# Nanobody mutations against ribosomal protein uL14c

Target, large ribosomal subunit protein uL14c: MIQPQTHLNVADNSGARELMCIRILGASNRRYAYIGDIVVAVIKQAVPNTNLERSEVIRAVIVRTCKELKRSNGIIIQYDDNAAVVIDQEGNPKGTRIFCAIARELRQLNFTKIVSLAPEVL

Starting nanobody: AVQLQASGGGFVQPGGSLRLSCAASGFTISTYNMGWFRQAPGKEREFVSAIIWSVDLDYYADSVKGRFTISRDNSKNTVYLQMNSLRAEDTATYYCAAARRDYLGDPEKYDYWGQGTQVTVSS

The nanobody's CDR3 lay along the target strand carrying Ser55, Glu56 and Val57, and reached Asn51 and Glu53 in the preceding loop. CDR2 covered a largely nonpolar patch formed by target Ile22, Arg23, Val40 and Val57. Numbering is sequential along each chain, with no antibody scheme applied.

Every structure and binding effect described here was computed, not measured.

## Ser54Thr + Tyr103Ile

In the starting design, the first baseline, binder Ser54 grazed target Arg59, while binder Tyr103 hydrogen-bonded to target Glu53 and rested against Ser55 and Glu56. The pair gave a predicted gain and became the baseline.

Ile103 kept the packing without the hydrogen bond, suggesting that the hydroxyl was dispensable. The CDR2 backbone gained hydrogen bonds to target Arg23, though contacts with target Asn51 and Ile22 were lost from CDR3. Neither mutation could be credited alone.

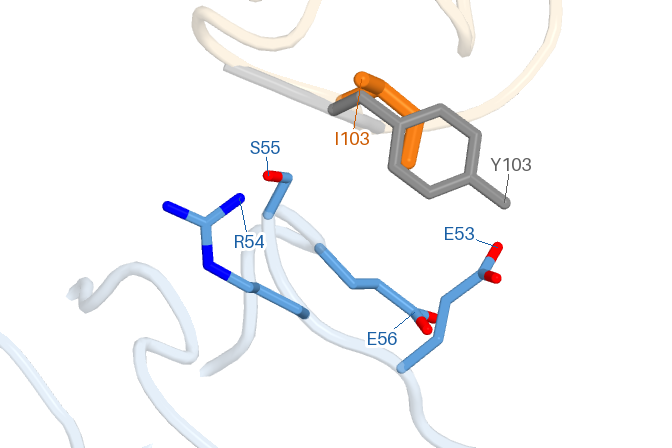
Tyr103Ile beside target Glu53 to Glu56, with the old side chain gray, the new one orange and target residues blue. Throughout, dashed lines are the polar contacts of just the one model drawn; only those that persist from model to model count as bonds in the text.

## Asp102Leu + Lys109Asn

Binder Asp102 paired backbone to backbone with target Val57, and binder Lys109 formed a salt bridge with target Glu53. A large predicted loss followed, with no reliable binding pose. Removing the salt bridge or disturbing the loop's shape could have been responsible.

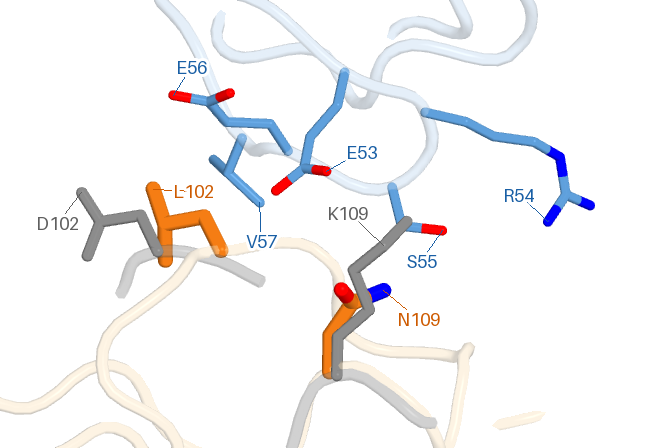
Asp102Leu + Lys109Asn laid onto the baseline pose, with target Glu53 to Val57.

## Leu57Ile + Arg101Ser + Asp102Asn + Leu104Tyr

Binder Leu57 lay against target Ile22 and Arg23. In CDR3, Arg101 bridged target Glu53 and Glu56, while Asp102 and Leu104 bonded to the target strand's backbone. The mutant suffered a large predicted loss and could not be placed with confidence. Serine could not replace the arginine's charge, one of several possible causes.

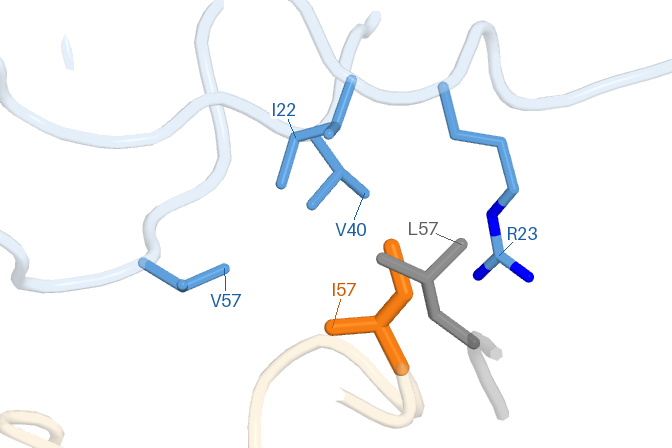
Leu57Ile among target Ile22, Arg23, Val40 and Val57.

## Arg101Asn + Asp102Asn + Ile103Thr + Leu104Ala

These consecutive binder residues contacted target Glu53 and the strand from Ser55 to Val57. Replacing them brought a large predicted loss. No dependable pose emerged, perhaps because charge pairing and nonpolar bulk were removed together.

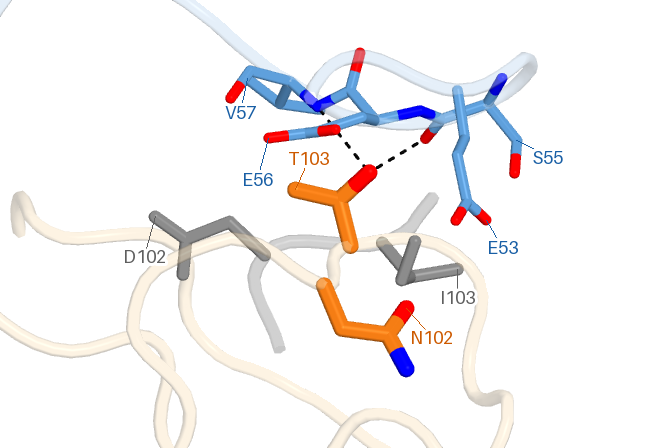
Ile103Thr and Asp102Asn near target Glu53, Ser55, Glu56 and Val57.

## Asp58Thr

Binder Asp58, in CDR2, had no lasting contact with the target. The result was a large predicted loss and an uncertain pose, which the contacts did not explain.

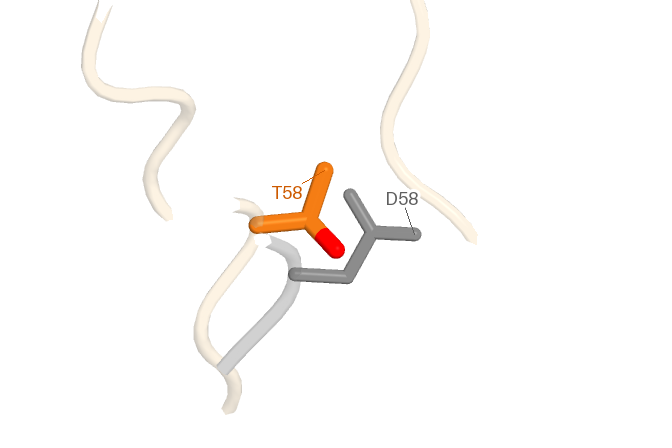
Asp58Thr, with no target residue near enough to draw.

## Arg101Lys

Binder Arg101 formed salt bridges with target Glu53 and Glu56. With lysine, predicted binding was essentially unchanged, and the baseline kept arginine. Lys101 bridged only Glu53, suggesting that a positive charge mattered more than arginine's particular shape.

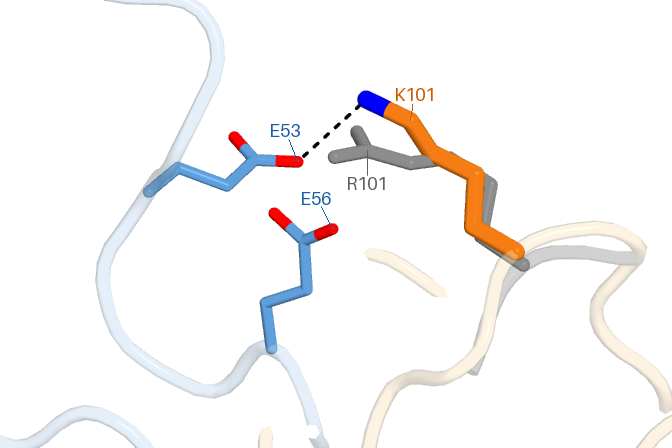
Arg101Lys with target Glu53 and Glu56.

## Ile52Phe

Binder Ile52 only brushed target Val57. Phenylalanine produced a predicted gain and was carried forward.

The larger ring packed against Val57, probably filling space and burying nonpolar surface that isoleucine had left exposed. Nearby backbone hydrogen bonds shifted: binder Thr54 reached target Gln89, and binder Asp58 took over from Val55 and Asp56 in bonding to target Arg23.

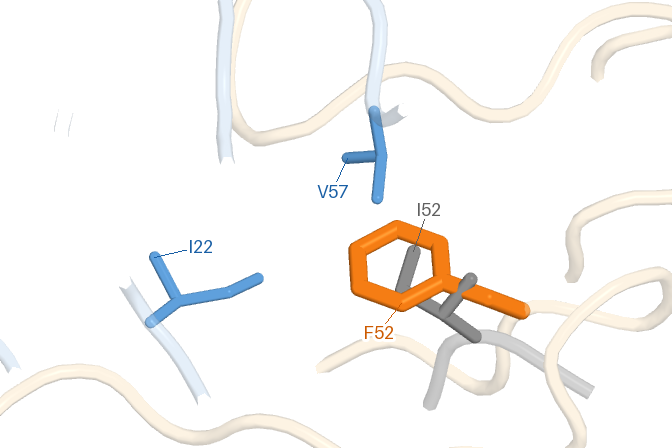
Ile52Phe beside target Ile22 and Val57.

## Lys109Trp

Binder Lys109 paired with target Glu53 and hydrogen-bonded to the backbone of target Arg54. This mutant showed a predicted loss. Tryptophan leaned on Glu53 but made neither polar interaction, so bulk appeared to be a poor substitute for charge beside this acidic residue.

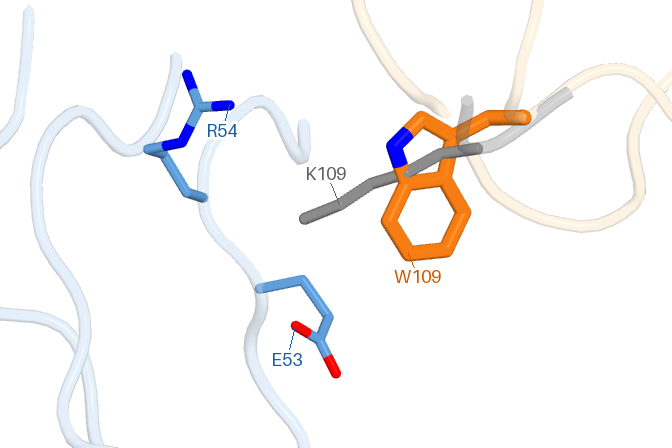
Lys109Trp with target Glu53 and Arg54.

## Val55Ile + Leu57Ile + Asp58Glu + Arg101Pro

Binder Val55 and Leu57 together covered target Arg23, Val40 and Arg59. Binder Asp58 bonded to target Arg23, and binder Arg101 engaged target Asn51 and both glutamates. The predicted loss was large, leaving no trustworthy pose. Proline removes the charge and restricts the backbone, although the CDR2 mutations may also have contributed.

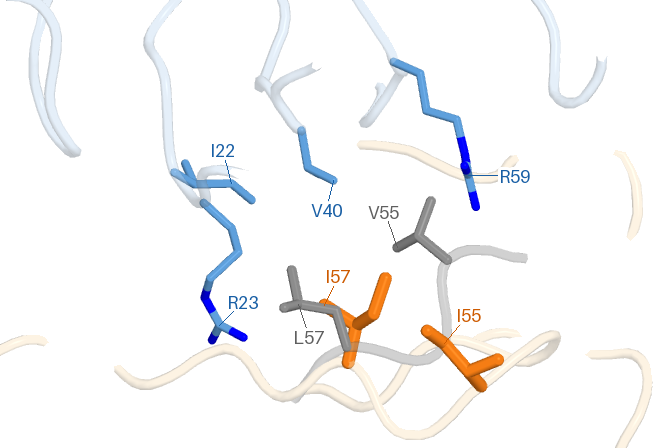
Val55Ile and Leu57Ile laid onto the baseline pose, with target Ile22, Arg23, Val40 and Arg59.

## Leu104Pro + Pro107Tyr

Binder Leu104 touched target Ile22 and Val42 and shared a backbone hydrogen bond with target Ser55. Binder Pro107 made no consistent contact. Together the mutations caused a large predicted loss, and the pose was unresolved. Proline lacks a backbone NH, and moving it within the loop may have disrupted strand pairing.

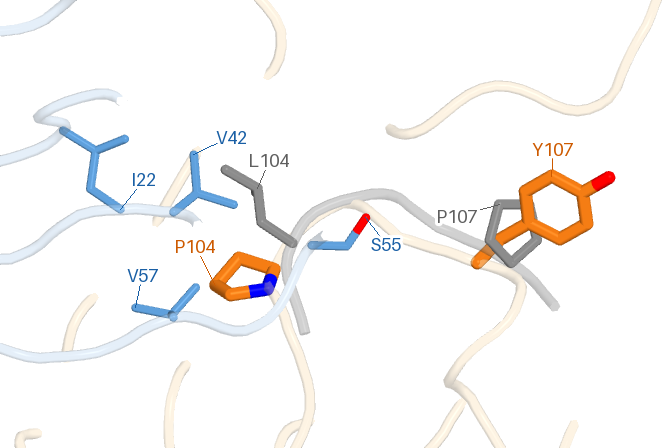
Leu104Pro + Pro107Tyr laid onto the baseline pose, with target Ile22, Val42, Ser55 and Val57.

## Asp102Asn

Binder Asp102 held target Val57 through a backbone hydrogen bond. Exchanging the acid for its amide led to a large predicted loss.

Asn102 kept that bond and also packed against Val57. Elsewhere, binder Asp58 lost its bond to target Arg23, and binder Asp62 gained one to target Gln5. These changes hardly explained so large an effect; the negative charge may have helped shape the loop.

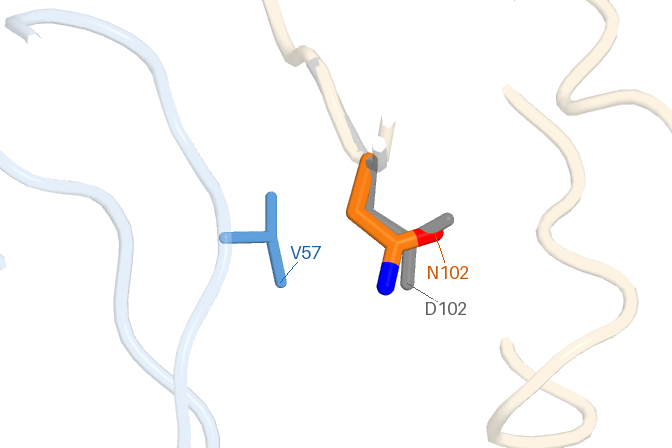
Asp102Asn next to target Val57.

## Asn33Thr + Asp58Thr + Arg100Lys + Arg101Lys

Binder Asn33 in CDR1 and Arg100 in CDR3 had no stable target contacts. Binder Asp58 bonded through its backbone to target Arg23, and binder Arg101 engaged target Asn51, Glu53 and Glu56. A predicted gain made this mutant the baseline.

Lys101 kept all those partners, Thr58 only skimmed Arg23, and Thr33 and Lys100 stayed out of steady contact. Binder Asp102 and Lys109 added packing against target Val57 and Ser55, respectively. No single mutation could be credited. Asp58Thr had been damaging alone, so its effect apparently depended on the surrounding sequence.

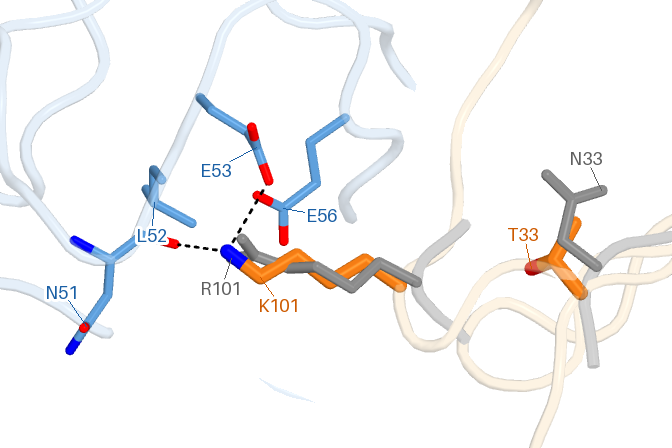
Arg101Lys and Asn33Thr, with target Asn51, Leu52, Glu53 and Glu56.

## Phe52Ser

The ring of binder Phe52 sat against target Val57. Serine brought a large predicted loss, with no convincing pose. A small polar side chain presumably could not cover the valine's hydrophobic surface.

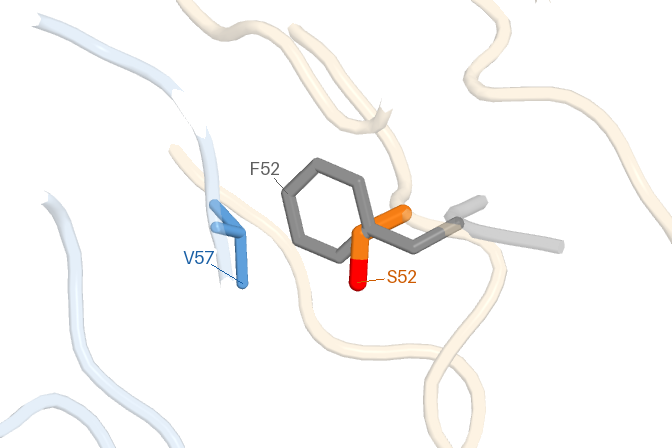
Phe52Ser beside target Val57.

## Phe52Thr + Val55Met + Tyr59Arg + Asp106Thr

Binder Phe52 and Val55 together covered target Val40 and Val57 to Arg59. Binder Tyr59 touched target Ile22, and binder Asp106 hydrogen-bonded to target Ser55. The outcome was a large predicted loss without a reliable pose. Losing the ring at position 52 was a plausible contributor, given Phe52Ser.

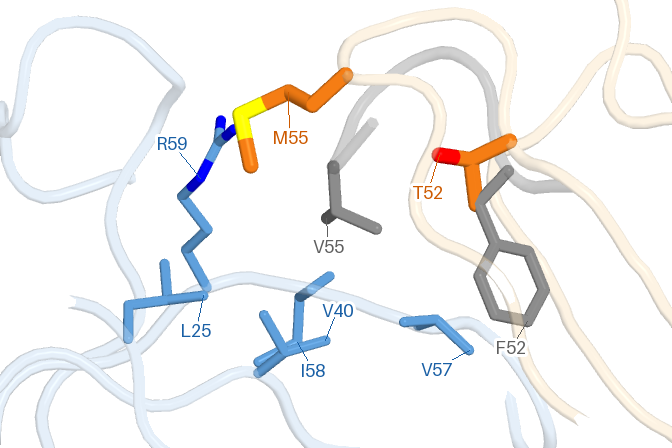
Val55Met and Phe52Thr laid onto the baseline pose, with target Leu25, Val40 and Val57 to Arg59.

## Tyr59Pro + Asp102Glu + Ile103Tyr + Lys109Arg

Binder Tyr59 met target Ile22, binder Asp102 and Ile103 lined the target strand, and binder Lys109 paired with target Glu53. This combination ended in a large predicted loss and could not be positioned reliably. Charges were preserved, which pointed to side-chain shape or the new proline's backbone constraint.

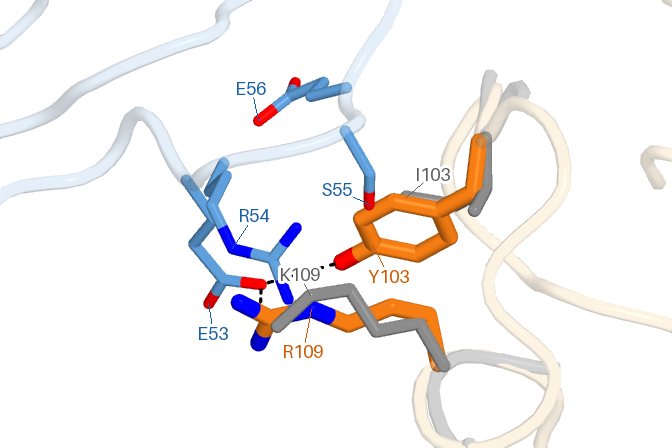
Ile103Tyr and Lys109Arg near target Glu53 to Glu56.

## Leu57Asp + Tyr59Leu + Lys101Asn + Asp102Phe

Binder Leu57 and Tyr59 covered target Ile22, Arg23 and Val40. In CDR3, Lys101 bridged both target glutamates and Asp102 bonded to target Val57. There was a large predicted loss, and no settled pose. Placing an acid against nonpolar surface and removing the two CDR3 charges may each have contributed.

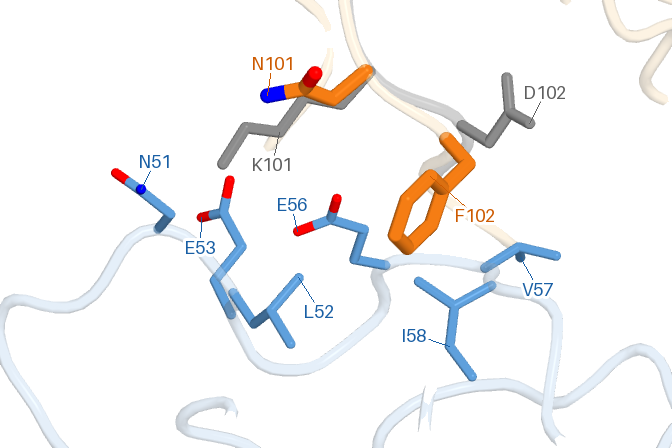
Asp102Phe and Lys101Asn laid onto the baseline pose, with target Asn51 to Glu53 and Glu56 to Ile58.

## Asn33Thr + Ile52Phe + Ser54Thr + Asp58Thr + Arg100Lys + Arg101Lys + Tyr103Ile

The best design carried these mutations, with a large predicted gain over the start and a confidently modelled interface.

Final nanobody: AVQLQASGGGFVQPGGSLRLSCAASGFTISTYTMGWFRQAPGKEREFVSAIFWTVDLTYYADSVKGRFTISRDNSKNTVYLQMNSLRAEDTATYYCAAAKKDILGDPEKYDYWGQGTQVTVSS

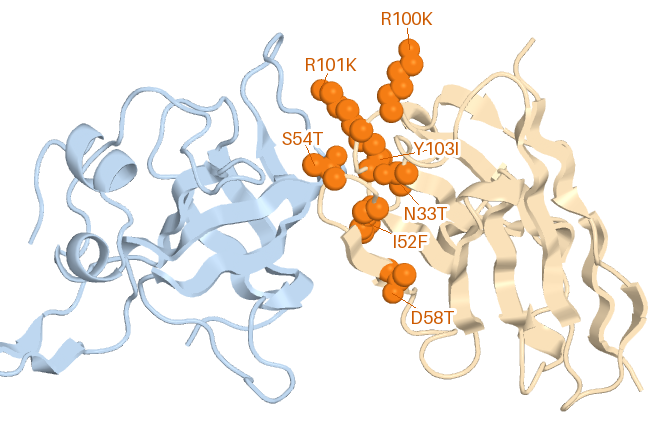
The final complex, with the target pale blue, the binder pale orange and mutated side chains as orange spheres.

In CDR2, the predictions favored hydrophobic cover: an aromatic ring at binder position 52 against target Val57, with binder Val55, Leu57 and Tyr59 over target Val40 and Ile22, although those three were never mutated singly. In CDR3, they favored positive side chains at 101 and 109 facing the target's glutamates, aspartate at 102, and nonpolar Ile103 and Leu104 along a backbone paired with the target strand.

They argued against a small polar residue at binder position 52, even the conservative asparagine at 102, and trading the charge at 109 for bulk. New prolines at the interface also looked risky, though they appeared only alongside other mutations.